# Fitting an antibody to a Cro/CI family regulator

The surface this antibody covers is a short loop and the helices around it, a patch that mixes charged side chains with aromatic rings and leucines. It belongs to a Cro/CI family transcriptional regulator from Acinetobacter.

Target sequence: MTLDDAKKLLNCRFNYELADLLGITNAAISGWNEQNIPELREYQIHKKAAELQQAQHMLVNLQLSAQQSNI

Starting antibody Fv: VH: QVQLVQSGAEVKKPGASVKVSCKASGYTFTDYQIHWVRQAPGQGLEWMGWINIRTGATNYAQKVQGRVTMTADTSTSTAYMDLRSLRSDDTAVYYCARSDYDGSDIVWGQGTTVTVSS VL: DIVMTQTPLSLSVTPGQPASISCKSSQSLLNDDGKTLLYWYLQKPGQPPQLLIYEASKRASGVPDRFSGSGSGTDFTLKISRVEAEDVGIYYCMQEAGRQGTFGQGTKVEIK

Antibody residues are labelled VH or VL and numbered sequentially along each chain. Residues without a chain label belong to the target.

In the starting design, VH gathers around Asn11 and Glu17, while VL meets Phe14, Asn15 and Asp20. Both chains reach Arg13 in the target's loop. Each variant below is made from the current lead, the best design so far, and compared with it. All structures and effects on binding are computed predictions, not measurements.

## 1. VH Arg54

With lysine in place of VH Arg54, the binder is predicted to match the starting design in affinity. This CDR-H2 arginine lies against Leu10 and Asn11 and hydrogen-bonds to the backbone of Leu9. Lysine, also long and positive, keeps the packing but drops the hydrogen bond, which suggests that the bond adds little. The starting design remains the current lead.

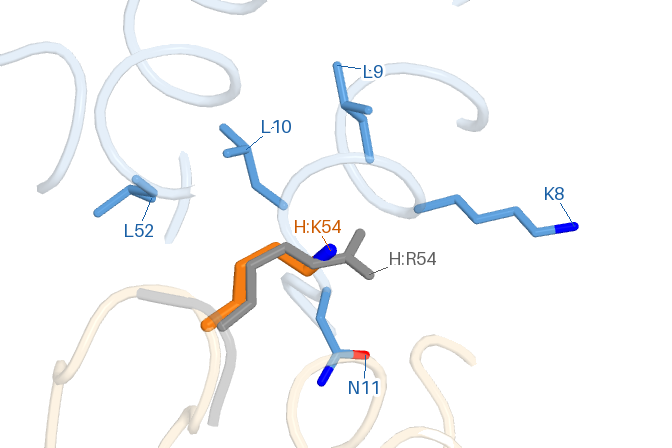
Lysine (orange) in place of VH Arg54 (gray), with target residues including Leu9, Leu10 and Asn11 in blue. Only one of the repeated predictions is pictured each time, with dashes for its possible hydrogen bonds; the text counts only contacts that most of the models share.

## 2. VH Gln33 and VL Asp33

The variant with glutamate in place of VH Gln33 and arginine in place of VL Asp33 is predicted to bind worse. In CDR-H1, the glutamine rests against Arg13 and hydrogen-bonds to Glu17 and the Asn11 backbone. In CDR-L1, the aspartate forms a salt bridge with Lys7 and touches Asn15.

The variant cannot be placed reliably on the target. Each substitution would bring like charges together, at Glu17 and Lys7 respectively, so either could be responsible. Neither is kept.

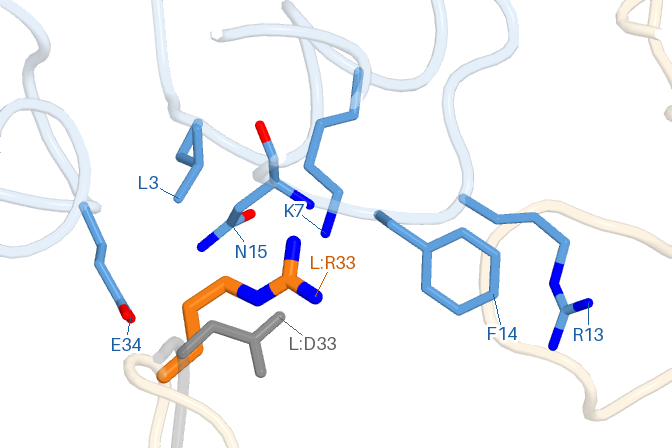
Arginine in place of VL Asp33, overlaid on the earlier design's pose near Lys7 and Asn15.

## 3. VH Tyr101

With isoleucine in place of VH Tyr101, the modelled complex shows improved binding. The CDR-H3 tyrosine lies along Asp4, Lys7 and Lys8 and hydrogen-bonds to Asp4. Isoleucine gives up that bond, stays against Lys8 and meets Asn11 and Arg13. A compact, branched side chain may fit beside the target's loop better than a long ring does. This variant becomes the current lead.

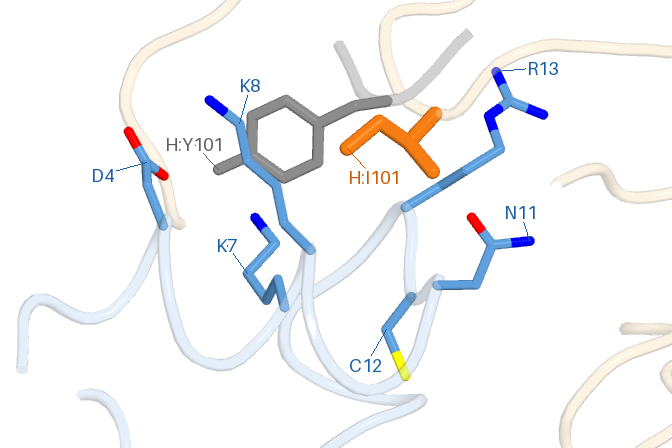
Isoleucine in place of VH Tyr101, with Asp4, Lys8, Asn11 and Arg13.

## 4. VL Arg99

Next comes leucine in place of VL Arg99: predicted binding worsens. From CDR-L3, the arginine leans on Tyr16 and forms a salt bridge with Asp20. Leucine offers a nonpolar surface but no charge for Asp20. That is a plausible cause, although the variant's position on the target is uncertain. Arginine stays.

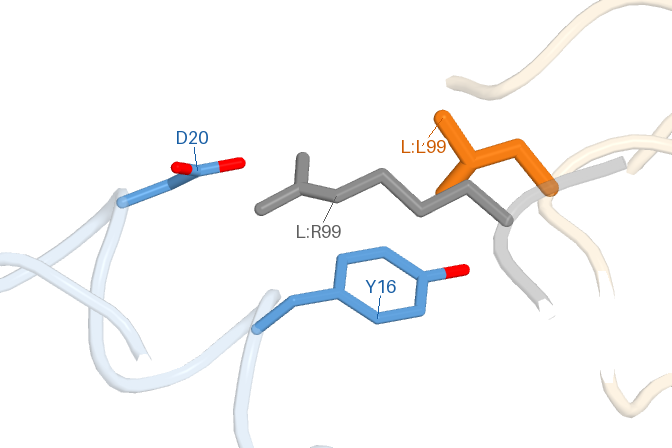
Leucine in place of VL Arg99, with Tyr16 and Asp20.

## 5. VL Asp32

If the binder takes on serine in place of VL Asp32, its engagement with the target is expected to be preserved. The CDR-L1 aspartate hydrogen-bonds to Asn26, whereas serine bonds to Asn15. Trading one polar partner for another seems to cost little, even without the negative charge. The current lead is unchanged.

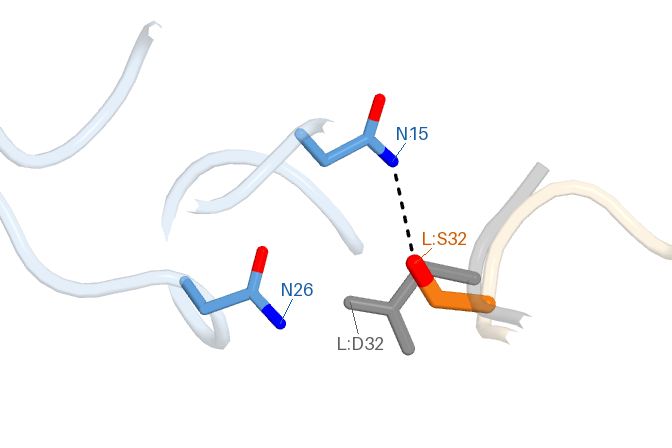
Serine in place of VL Asp32, with Asn15 and Asn26.

## 6. VH Thr30

With histidine in place of VH Thr30, predicted affinity is on a par with the current lead. Both residues only graze Asn11 from CDR-H1, so the ring appears to have little to work with. Elsewhere, the hydrogen bond between VH Asn59 and Tyr16 disappears without an evident penalty. Threonine is retained.

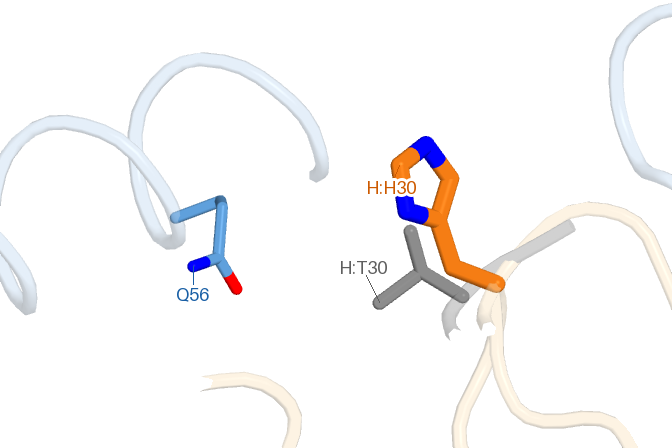
Histidine in place of VH Thr30, with the target's Gln56.

## 7. VL Arg99

The variant with isoleucine in place of VL Arg99 is predicted to bind the target worse. The model gives no dependable picture of what replaces arginine's contacts with Tyr16 and Asp20. Isoleucine branches closer to the backbone than leucine but is equally unable to form a salt bridge, so the two may suffer for the same reason. The substitution is dropped.

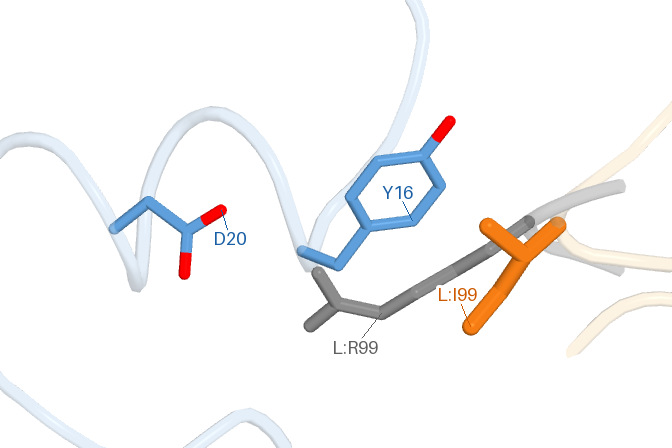
Isoleucine in place of VL Arg99, with Tyr16 and Asp20.

## 8. VL Arg99

With phenylalanine in place of VL Arg99, the complex shows impaired binding in the prediction. An aromatic ring could in principle take over arginine's packing against Tyr16, but no trustworthy arrangement emerges. Nonpolar side chains of different shapes have now fared poorly here, pointing to the charge pairing with Asp20 as the likely missing ingredient. The current lead keeps arginine.

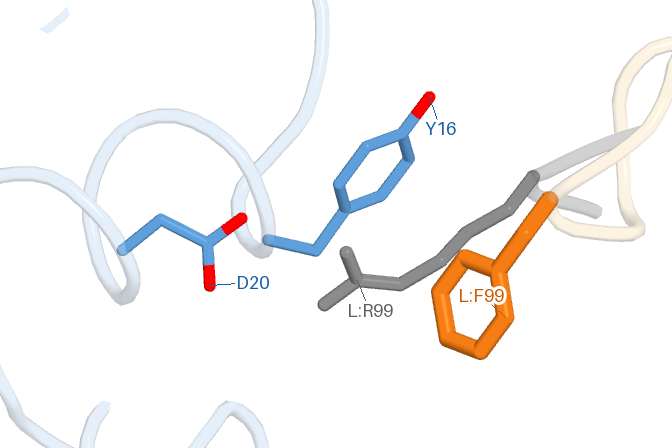
Phenylalanine in place of VL Arg99, with Tyr16 and Asp20.

## 9. VL Asp32

Here the substitution is glutamate in place of VL Asp32: predicted binding holds. The longer acid keeps the hydrogen bond to Asn26 and also rests against that residue, while VH Thr55 picks up contact with Leu10. The added contact brings no clear benefit, and aspartate stays.

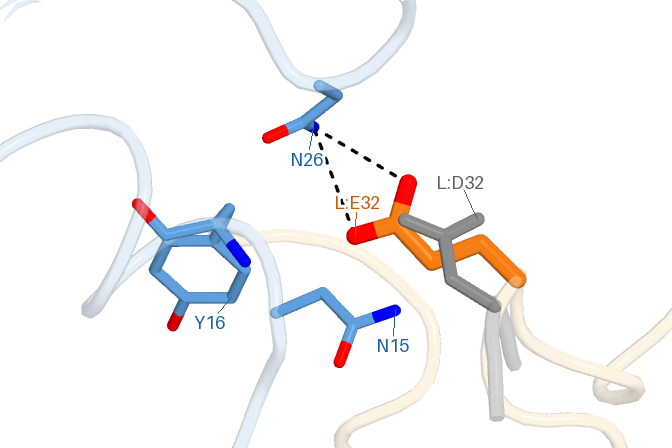
Glutamate in place of VL Asp32, with Asn15, Tyr16 and Asn26.

## 10. VH Asn52 and VL Asp33

If the binder takes on tyrosine in place of VH Asn52 and glutamine in place of VL Asp33, its engagement is expected to be severely impaired. The CDR-H2 asparagine hydrogen-bonds to the backbone of Leu10 and Asn11, and the aspartate pairs with Lys7.

Tyrosine may be too bulky to sit so close to the backbone, and neutral glutamine cannot sustain the salt bridge. With simultaneous changes and no reliable structure, the blame cannot be divided. Both are discarded.

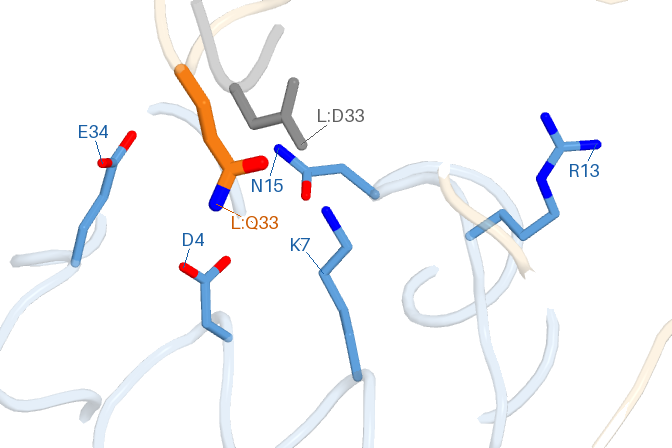
Glutamine in place of VL Asp33, overlaid on the earlier design's pose near Lys7 and Asn15.

## 11. VH Asn52 and VH Ile101

With aspartate in place of VH Asn52 and threonine in place of VH Ile101, the binder shows a large predicted loss in affinity. Its placement is uncertain, but chemistry suggests possible causes. Aspartate lacks the amide that lets asparagine donate hydrogen bonds to the backbone at Leu10 and Asn11. Threonine offers less nonpolar surface than isoleucine to Lys8, Asn11 and Arg13.

Both variants that alter VH Asn52 fare very badly, though neither tests it alone. The current lead stands.

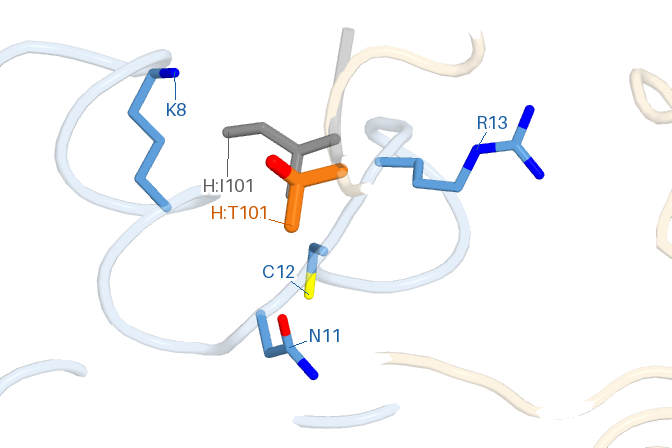
Threonine in place of VH Ile101, with Lys8, Asn11, Cys12 and Arg13.

## 12. VH Ser99

The variant with valine in place of VH Ser99 is predicted to bind far better. Serine in CDR-H3 scarcely reaches Arg13, whereas valine sits against it. Arginine has a hydrocarbon stem as well as a charged tip, so a small nonpolar neighbour may fill space beside it without disturbing its polar partners.

The interface also adjusts elsewhere. VH Tyr32 gains a backbone hydrogen bond to Asn11, VH Thr55 meets Leu10, and VH Ile101 trades contact with Asn11 for Cys12. This variant becomes the current lead.

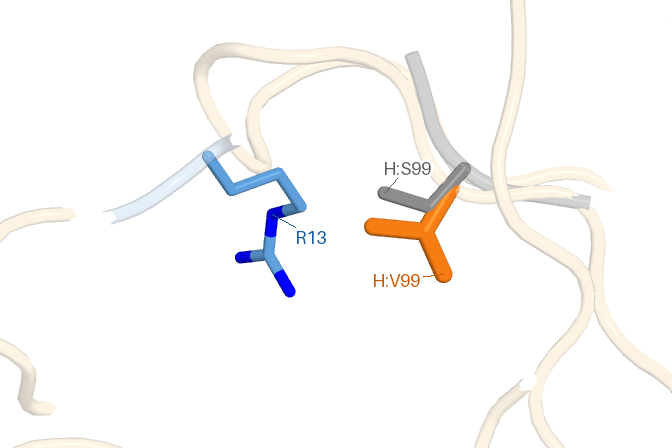
Valine in place of VH Ser99, with the target's Arg13.

## 13. VL Asp33 and VL Leu37

With glutamate in place of VL Asp33 and valine in place of VL Leu37, the modelled complex shows improved binding. Both positions lie in CDR-L1. Glutamate keeps the Lys7 salt bridge, the packing against Asn15 and the hydrogen bond to its backbone. It loses the bond to the Asn15 side chain and adds contact with Phe14.

Valine touches Phe14 as leucine does, and VH Gln33 regains a hydrogen bond to the Asn11 backbone. This variant alone cannot show which substitution helps. Both pass into the current lead.

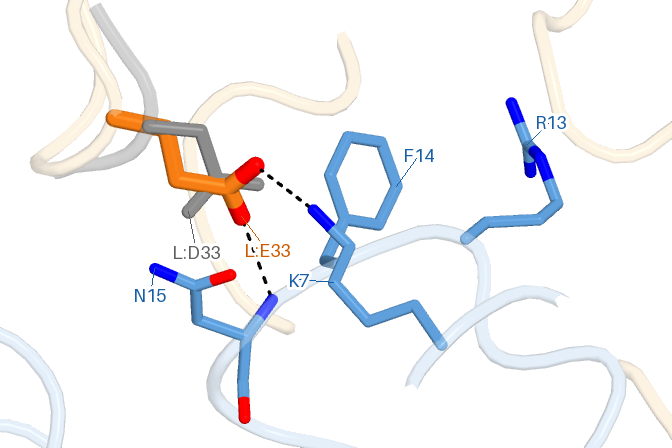
Glutamate in place of VL Asp33, with Lys7, Phe14 and Asn15.

## 14. VL Glu33

Now consider aspartate in place of VL Glu33: predicted binding holds. The shorter acid keeps the contacts with Lys7, Phe14 and Asn15 and recovers the hydrogen bond to the Asn15 side chain.

Because this reversal leaves VL Val37 in place, valine is the likelier source of the preceding gain, although its contacts do not show why. The current lead keeps glutamate.

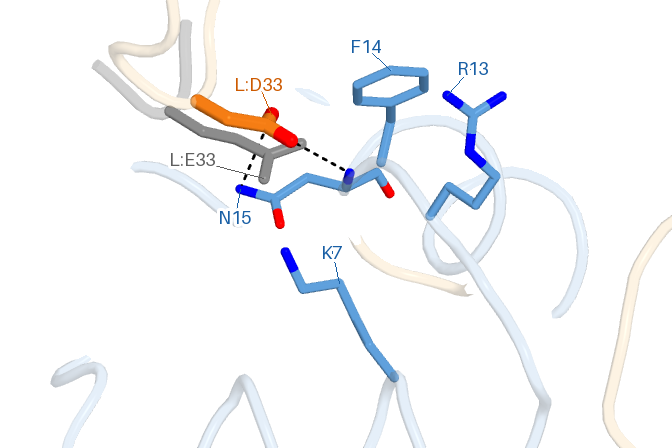
Aspartate in place of VL Glu33, with Lys7, Phe14 and Asn15.

## 15. VH Asn59

If the binder takes on phenylalanine in place of VH Asn59, its engagement is expected to be greatly weakened. This CDR-H2 asparagine hydrogen-bonds to Tyr16, which phenylalanine's side chain cannot do. Yet variant 6 loses the same bond without evident harm, so crowding by the ring may be the larger problem. The modelled arrangement is too uncertain to confirm this. Asparagine stays.

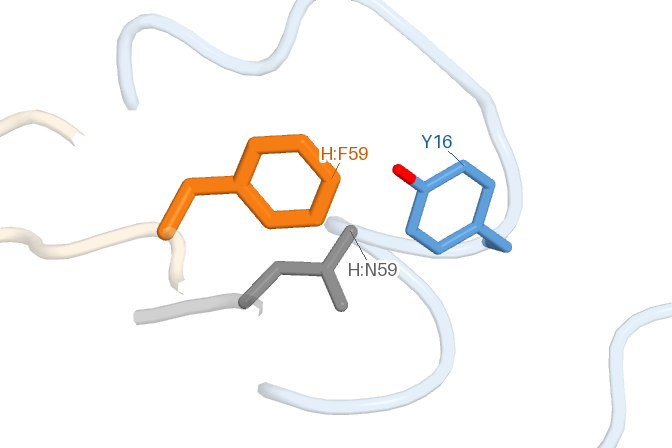
Phenylalanine in place of VH Asn59, overlaid on the earlier design's pose beside Tyr16.

## 16. VH Asp31

With asparagine in place of VH Asp31, predicted affinity stays level with the current lead. Either residue hydrogen-bonds to Asn11 through its own backbone in CDR-H1, which probably explains why removing the side chain's charge matters so little. The substitution is not carried forward.

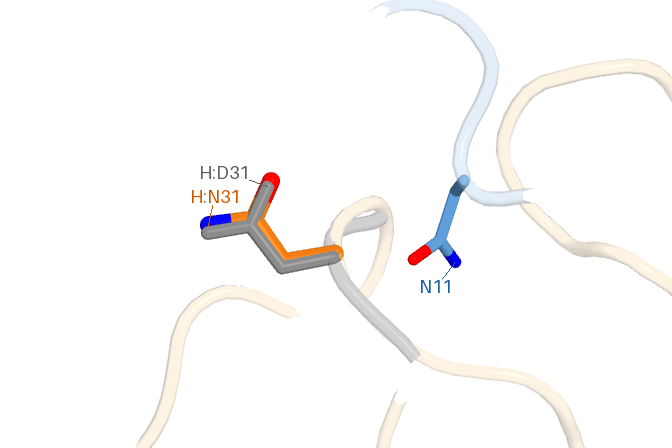
Asparagine in place of VH Asp31, with the target's Asn11.

## 17. VL Asp32

The variant with serine in place of VL Asp32, now built on the updated lead, is predicted to bind about as well. This time serine keeps aspartate's partner, Asn26. The similar outcome in both settings suggests a tolerant polar position. The current lead retains aspartate.

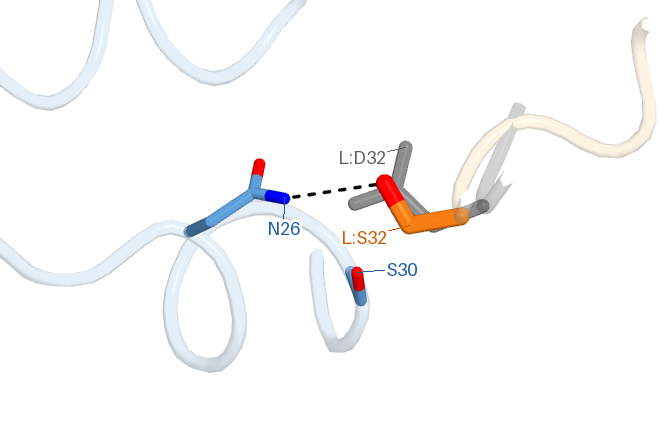
Serine in place of VL Asp32, with Asn26 and Ser30.

## 18. VL Gly98

Here the substitution is leucine in place of VL Gly98: predicted binding is essentially unchanged. The CDR-L3 glycine only brushes Tyr16, and leucine finds no consistent partner on the target. The extra bulk seems to go unused, and glycine stays.

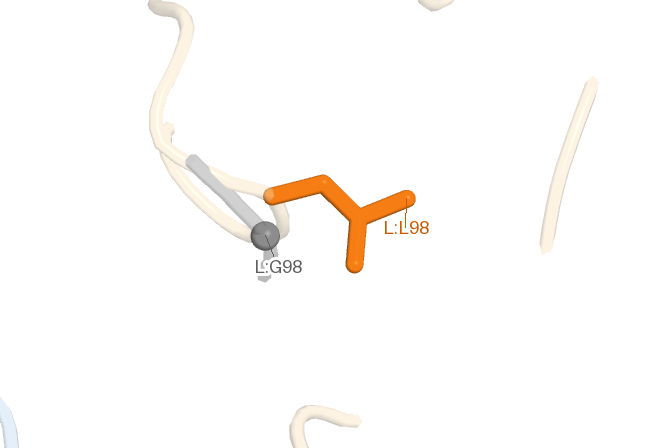
Leucine in place of VL Gly98, with no target residue near enough to be drawn.

## What this target wants from a binder

The best design overall is variant 13, predicted to bind far better than the start and with a confidently modelled interface. It carries valine in place of VH Ser99, isoleucine in place of VH Tyr101, glutamate in place of VL Asp33 and valine in place of VL Leu37.

Final sequence: VH: QVQLVQSGAEVKKPGASVKVSCKASGYTFTDYQIHWVRQAPGQGLEWMGWINIRTGATNYAQKVQGRVTMTADTSTSTAYMDLRSLRSDDTAVYYCARVDIDGSDIVWGQGTTVTVSS VL: DIVMTQTPLSLSVTPGQPASISCKSSQSLLNDEGKTVLYWYLQKPGQPPQLLIYEASKRASGVPDRFSGSGSGTDFTLKISRVEAEDVGIYYCMQEAGRQGTFGQGTKVEIK

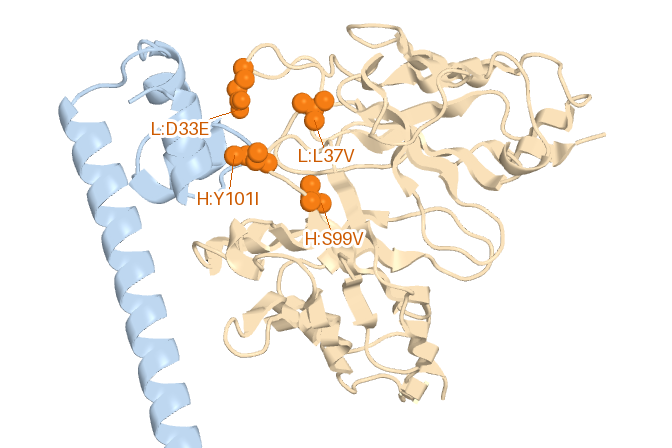
The whole final complex, with the target pale blue, the binder pale orange and side chains that differ from the start shown as orange spheres.

The predictions favor compact, branched, nonpolar side chains around the target's loop: VH Val99 against Arg13, VH Ile101 against Lys8 and Cys12, and probably VL Val37 against Phe14. Polar partners complete the setting for Arg13, with a salt bridge from VL Glu96 and hydrogen bonds from VH His35 and VL Tyr39, though no variant tests these.

On the neighbouring helices, the predictions favor complementary charges: arginine at VL 99 for Asp20, and either acid at VL 33 for Lys7. They also favor keeping the amides of VH Gln33, Asn52 and Asn59, although the evidence for the first two comes from paired substitutions.

The changes to avoid are nonpolar replacements for VL Arg99, a bulky ring at VH 59 and probably VH 52, and, more tentatively, like charges facing Lys7 or Glu17. VH 30, 31 and 54 and VL 32 and 98 accept the substitutions tried, but offer no predicted gain in binding.